Engineer: The target is an ACT domain-containing protein from Sutterella: MKTKDILVSIIGLDEPGIVAATAETLTRLGCNIEQMTQTTLRDQFTAVYLVNKPEDIENKNIRLEIQTAYDAKKFHLTVSIRDVETAEGKAAAGEPFIVSIWGHDRNDIIATFARIFAEQRINVEGLKAFRIEDDQSLQVFEVVIPEQVDTRSLHRIMGERAKRMGLRLSMQHAAIFEAIHRVRVV

The starting design is a 67-residue minibinder: SRALRRLKRLLAEVYYYHDRNDVERFYRAVDRALRFYYRNSHKLSEGIRLLTTAIVDQLIYEMEERQ

This is the structural model for those sequences.
């Protein structure tokens, strides 16, 4: 039997039973969930499922079946499906770093530093943003820095940019950060 | 919280000796702050934990660059 990989994306109000309704529908259609990731932001649920489907079932029918299951449970969710695409010119391998920026909150911190990373072809693997007391904020970028990037020069450039913005910056290899922090899962 | 107030005080000492370029007292202040942090991190929010780590890491980096 021929099969094909698809991505099923879900977003909306978080409620108990979403994963069950999703998985039961996919199983009934002869699909297999190969991987999934989910997160909650406040009361919003979002997830991406990597799913192997029989090739003879069209994506629009799978989407309809899932949406029908959600509607029956009165879930407030949107479903989209797309075929798996492979990115050409994947980012080069590199070393993991943690870049933290903190100081008085302003709306352009993430955009400013993400642009620097993009210009240097540095992949951002994760980003957390925190509001701290007294109008302070902290942004923590998890990045992969290719070997050809001079990390001392990058640190200086980003530090100077942060300083001009009235902010502080730290940049450290992820292994060192984890050893000092010791609380990775929180 | 009490844990946060004490952590702020310990970090203020780290900043103080960093600003004065007092290497010996700086590292002793870092040691006090990290010992407290390590024993009490479960009482702190994720944002405060990550901020504490970022501050200490950068100040150590700056002191080492001065050497």
């Amino acid at each position: 039997m021929k099969t094909k990989d698809i991505l099923v994306s879900i977003i909306g109000l978080d409620e108990p039973g979403i994963v069950a309704a999703t998985a039961e529908t996919l199983t009934r259609l002869g699909c297999n969930i190969e991987q999934m990731t989910q997160t909650t932001l406040r009361d919003q649920f979002t997830a991406v499922y990597l799913v192997n489907k029989p090739e003879d079932i069209e994506n629009k029918n799978i989407r309809l079946e899932i949406q029908t299951a959600y509607d029956a449970k009165k879930f407030h969710l949107t479903v989209s499906i797309r075929d798996v695409e492979t990115a050409e010119g994947k980012a080069a391998a590199g070393e993991p770093f943690i870049v933290s920026i903190w100081g008085h909150d302003r709306n352009d911190i993430i955009a400013t530093f993400a642009r620097i990373f993009a210009e240097q072809r540095i992949n951002v693997e994760g980003l957390k943003a925190f509001r701290i007391e007294d109008d302070q904020s902290l942004q923590v970028f998890e990045v992969v820095i290719p070997e050809q990037v001079d990390t001392r020069s990058l640190h200086r450039i980003m530090g100077e940019r942060a300083k001009r913005m009235g902010l502080r910056l730290s940049m450290q290899h992820a292994a060192i950060f984890e050893a000092i922090h010791r609380v990775r899962v929180v | 919280s009490r844990a946060l107030r004490r952590l702020k005080r310990l970090l203020a000492e780290v900043y103080y000796y960093h600003d004065r370029n007092d290497v010996e007292r700086f590292y002793r202040a870092v040691d006090r702050a990290l010992r407290f942090y390590y024993r009490n991190s479960h009482k702190l929010s994720e944002g405060i934990r990550l901020l504490t780590t970022a501050i200490v890491d950068q100040l150590i980096y700056e002191m080492e660059e001065r050497q």

How does it sit?

Analyst: All structures here are computed, and each mutation's effect is inferred from a prediction of the interface, not measured. Binder helix 3 makes most of the contacts. Its L50 lies against target F130, V140 and F177, while its L51, A54 and I55 gather around target W102. Binder Q58 hydrogen-bonds to target H155. Salt bridges link binder K8, E46, E62 and E65 to target E133, K128, R168 and R152, respectively.

Engineer: Call the best design so far the reference. What do the binder mutations S41→V and A54→N do?

Analyst: S41 has no steady target contact, and A54 rests on target W102. The mutant ranks far worse, with no reliable pose. A larger, polar residue may fit poorly against the tryptophan, but the mutations aren't separated.

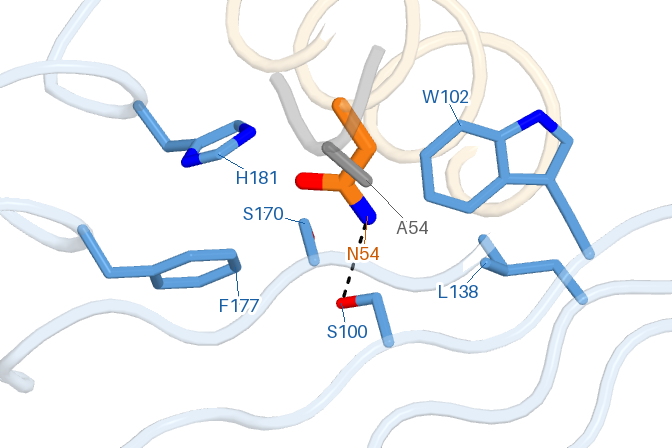
A54→N near target W102, L138 and F177, with the old side chain gray, the new one orange and target residues blue. Each close-up shows one of several predicted models, with close polar atoms joined by dashes; a bond that most other predictions lack is treated as absent in the text.

Engineer: And S41→A alone, at that same non-contacting position?

Analyst: It ranks about level, so the reference stays. Alanine makes no steady contact either, suggesting the serine hydroxyl matters little.

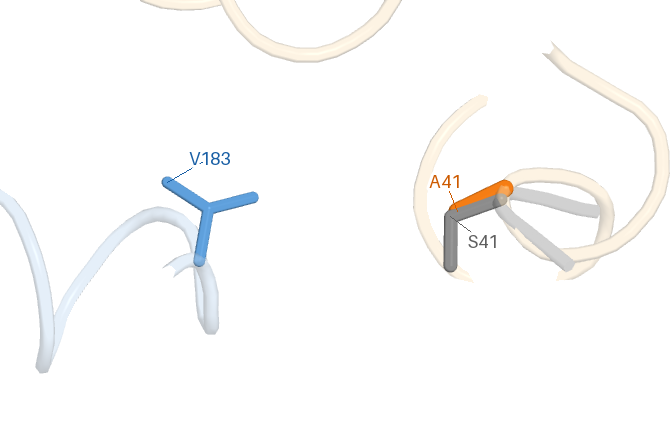
S41→A beside target V183.

Engineer: What about L34→T, L51→Y and Y61→F?

Analyst: L34 has no stable partner, L51 touches target W102 and L138, and Y61 leans on target H155. This combination ranks worse. Y51 and F61 keep those partners and T34 reaches target R184, but binder Q58 loses its hydrogen bond to H155. Tyrosine may crowd the leucine's site, though any of the mutations could be responsible.

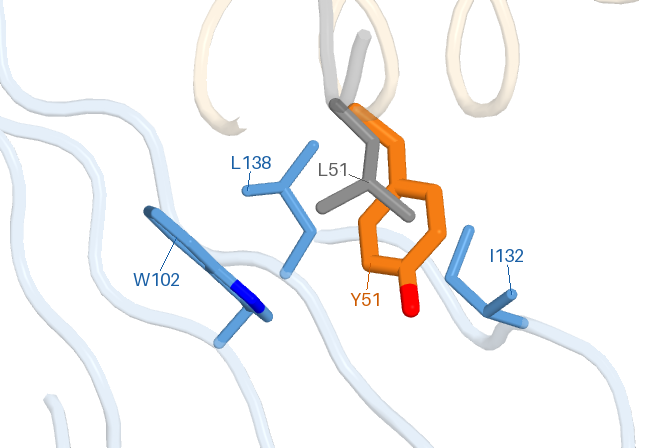
L51→Y among target W102, I132 and L138.

Engineer: Suppose we take E46→K with E65→D.

Analyst: E46 pairs with target K128 and lies against target F130, while E65 pairs with target R152. The result ranks far worse, and its placement is uncertain. Lysine would face a like charge and aspartate has less reach, so both salt bridges may suffer.

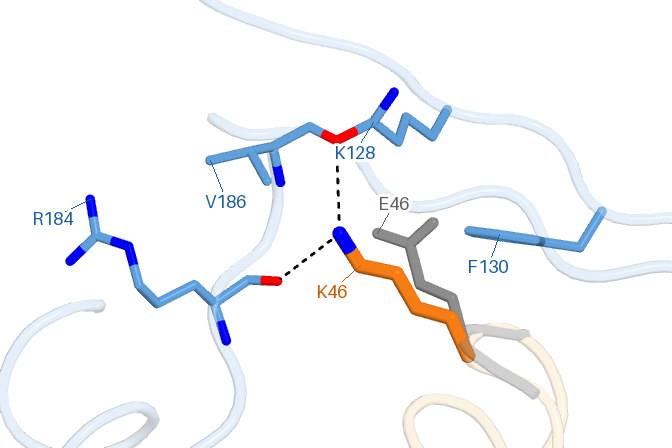
E46→K near target K128 and F130.

Engineer: How do I48→L and I55→L fare?

Analyst: I48 grazes target I132, and I55 sits against target W102. Together they rank worse. The leucines keep those partners. Binder D57 gains hydrogen bonds to target S170 and Q172, while binder Q58 loses its bond to target H155. Different branching may shift the helix, but the contacts give no clear cause.

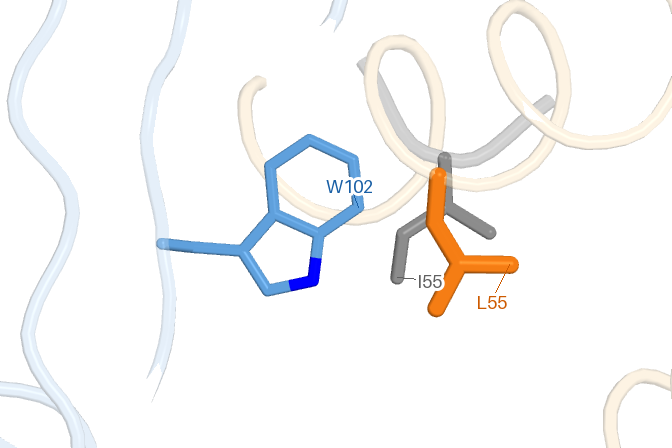
I55→L against target W102.

Engineer: What does Y15→E do in helix 1?

Analyst: Y15 only brushes target W102 and R168. This mutant ranks better and becomes the reference. E15 just skims R168, and binder Q58 gains contact with W102 while losing its bond to target H155. An acid near the arginine probably offers favorable charge, even without a firm salt bridge in this prediction.

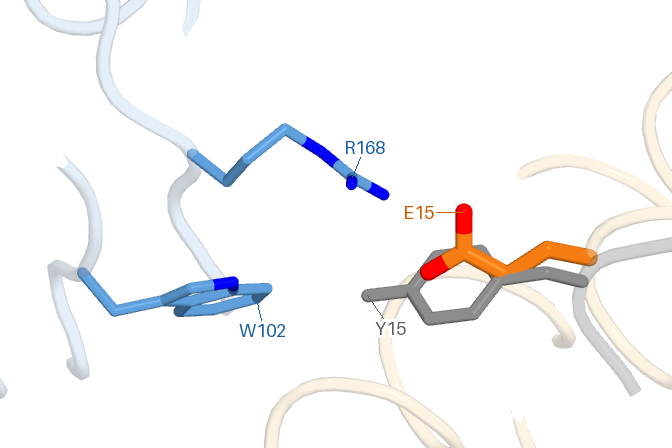
Y15→E near target W102 and R168.

Engineer: And L51→Y by itself?

Analyst: In the current reference, L51 nestles among target W102, I132 and L138. Alone, the mutation ranks far worse. Tyrosine keeps W102 and I132 but loses L138. Its rigid ring and hydroxyl likely suit this hydrophobic patch poorly, which could also explain the earlier mutant containing it.

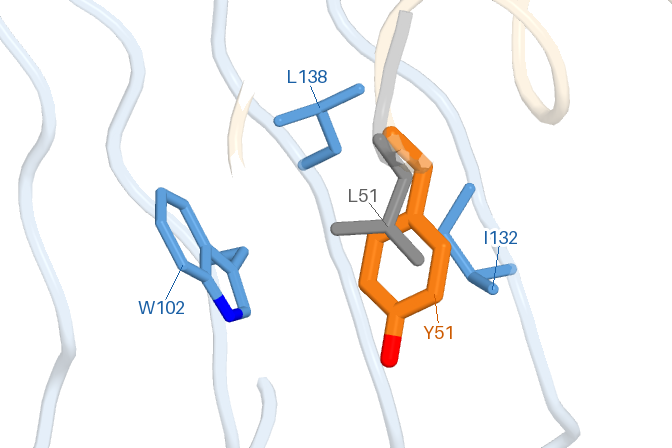
L51→Y beside target W102, I132 and L138.

Engineer: What happens with Y37→F and Q58→E?

Analyst: Y37 lightly touches target H181, and Q58 contacts target W102, L169 and S170. The pair ranks better, and both carry forward. F37 has no steady contact, while E58 keeps L169 and S170 and hydrogen-bonds to target H155. Recovering that bond may help, though F37's share is unknown.

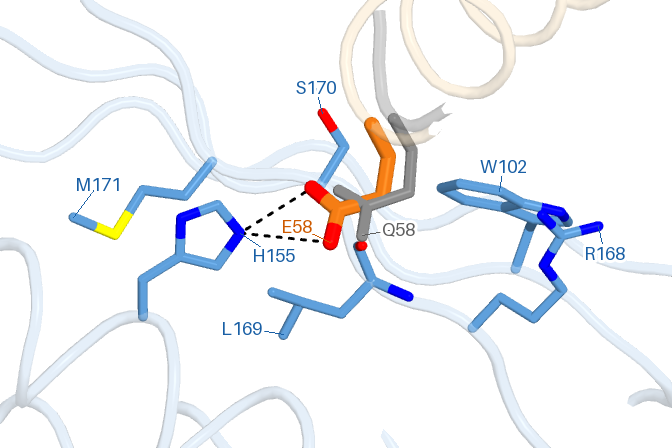
Q58→E near target H155, L169 and S170.

Engineer: How about T53→M with I55→Y?

Analyst: T53 rests against target H181, and I55 against target W102. The mutant ranks worse than the reference. M53 trades H181 for target F177 and I180, and Y55 adds target R168. The extra bulk may keep helix 3 from seating well despite the new contacts.

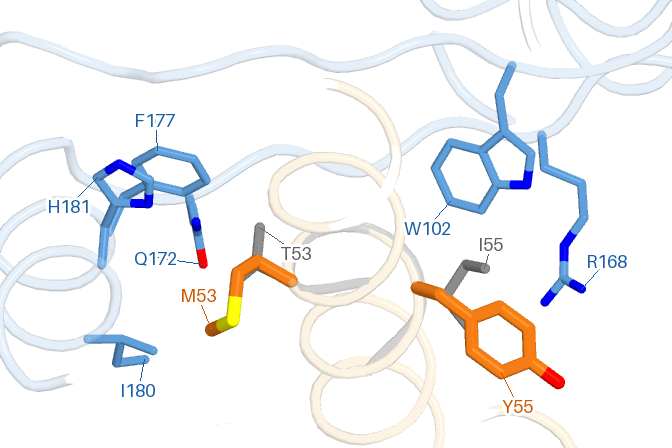
T53→M and I55→Y near target W102, R168, F177, I180 and H181.

Engineer: Take R2→P, D57→A and E58→Q together.

Analyst: R2 has no lasting contact, and D57 touches target Q172. E58 bonds to target H155 and lies against target L169 and S170. This set ranks better, giving a new reference. P2 stays clear of the target, and A57 still touches Q172. Q58 keeps the glutamate's partners and adds hydrogen bonds to Q172 and the backbone of target M171. Glutamine can both donate and accept, and removing the neighboring acid may let it settle, but no mutation can be credited alone.

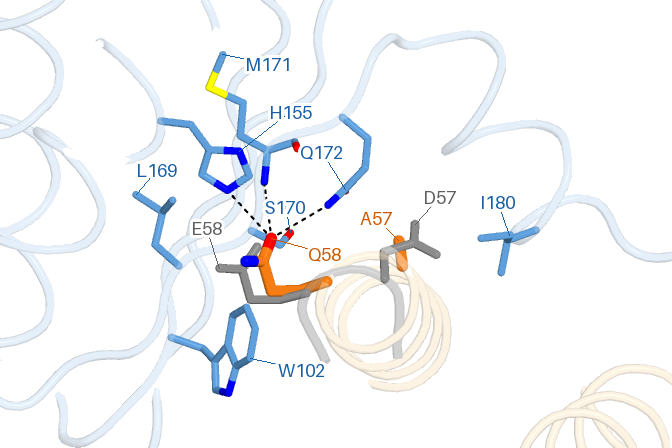
D57→A and E58→Q near target H155, M171 and Q172.

Engineer: What about E15→M, L51→F and A54→Y?

Analyst: E15 now forms a salt bridge with target R168. L51 and A54 both contact target W102, with L51 also on target L138. The mutant ranks far worse and finds no dependable pose. It removes a charge pair and probably overfills the space around W102, and either could be costly.

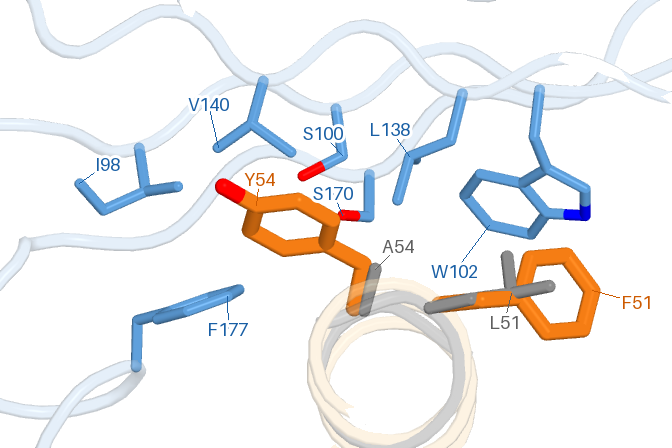
L51→F and A54→Y laid onto the earlier design's pose, near target W102, L138 and F177.

Engineer: And F37→Q with G47→Q?

Analyst: F37 grazes target I180 and H181, and G47 grazes target F130, I132 and L138. The ranking hardly moves, so neither is kept. Q37 still brushes H181 and Q47 lies against F130, but binder Y38 loses its contacts with I180, and binder I48 loses I132. Gains and losses may cancel.

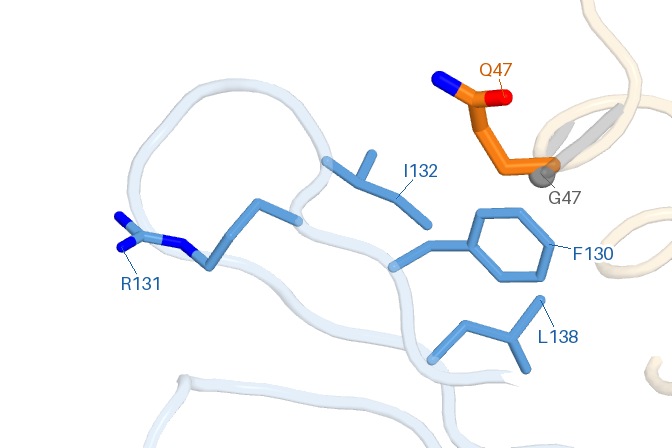
G47→Q near target F130, I132 and L138.

Engineer: What comes of L4→G, R49→L and A57→G?

Analyst: L4 contacts target E133, R49 skims target H181, and A57 touches target Q172. This ranks about the same, leaving the reference in place. G4 loses its contact, and L49 brushes H181 and target V183. The G57 backbone hydrogen-bonds to Q172, while binder Q58 loses that bond. Position 57 seems to need little side chain.

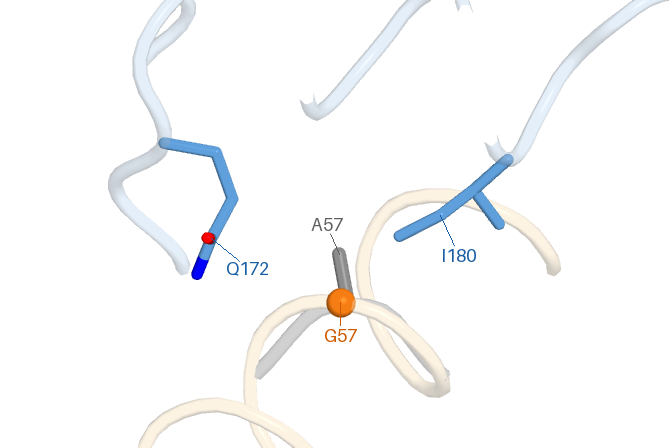
A57→G near target Q172 and I180.

Engineer: What if the only mutation is A57→E, at that contact with target Q172?

Analyst: That ranks worse. E57 touches Q172 and target I180, but binder Q58 loses its bonds to Q172 and the target M171 backbone. A larger, acidic neighbor seems to disturb Q58, consistent with the earlier gain when D57 was replaced.

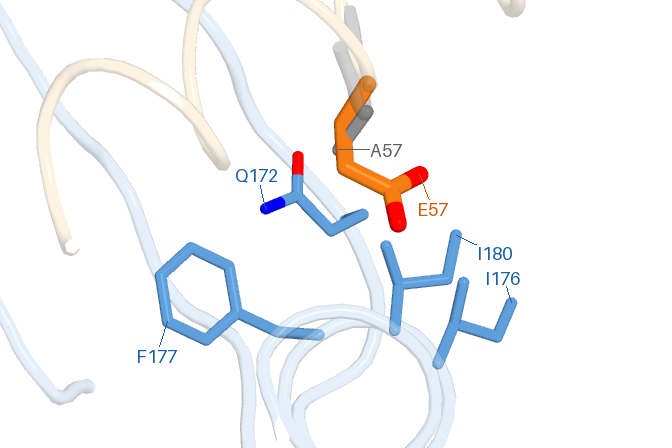
A57→E near target Q172 and I180.

Engineer: How do Y38→H and S41→A compare?

Analyst: Y38 lies against target I180 and R182 and hydrogen-bonds to the I180 backbone, while S41 has no steady partner. The mutant ranks roughly even and isn't carried forward. H38 keeps the bond but loses the packing, and binder V56 picks up I180, which may compensate. A41 again makes no steady contact.

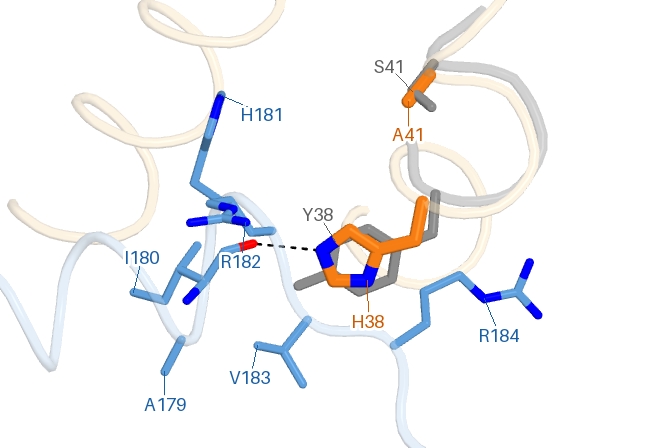
Y38→H and S41→A near target I180, R182 and V183.

Engineer: And Y61→D?

Analyst: Y61 leans on target H155. The ranking is essentially unchanged, so the reference stands. D61 only grazes H155 and target Q172. Binder Q58 gives up its bonds to target H155 and M171 and forms one to target R168. The ring appears dispensable, perhaps because Q58 finds other partners.

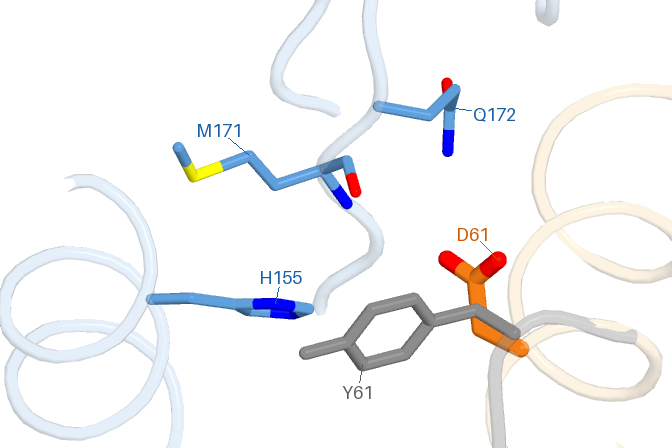
Y61→D near target H155, M171 and Q172.

Engineer: Which design is best overall?

Analyst: The one carrying R2→P, Y15→E, Y37→F and D57→A, with Q58 restored. It ranks far better than the start, and its predicted interface is confident: SPALRRLKRLLAEVEYYHDRNDVERFYRAVDRALRFFYRNSHKLSEGIRLLTTAIVAQLIYEMEERQ

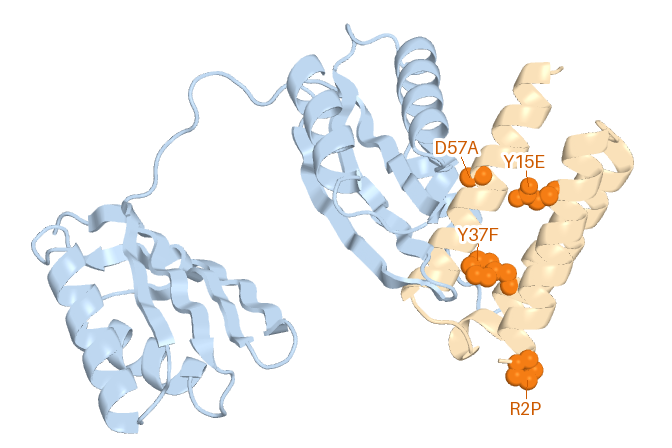
The final complex, with the target pale blue, the binder pale orange and side chains that differ from the start as orange spheres.

Engineer: So what does this target want from a binder?

Analyst: The predictions favor a helix with compact hydrophobic side chains against target W102, L138, F130 and F177: binder L50, L51, A54 and I55, with T53 beside target H181. L50 was never varied, so its role rests on contacts alone. They favor a small residue at binder 57 next to Q58, which hydrogen-bonds to target H155, M171 and Q172. Around the edge, they favor binder E15 near target R168, and keeping binder E46 and E65 opposite target K128 and R152. Binder positions 41 and 61 look tolerant of at least some change.

The clearest things to avoid are tyrosine at binder 51 and glutamate at 57. Larger residues at 53, 54 and 55, and a positive charge at 46, also look unfavorable, though that evidence comes only from combined mutations.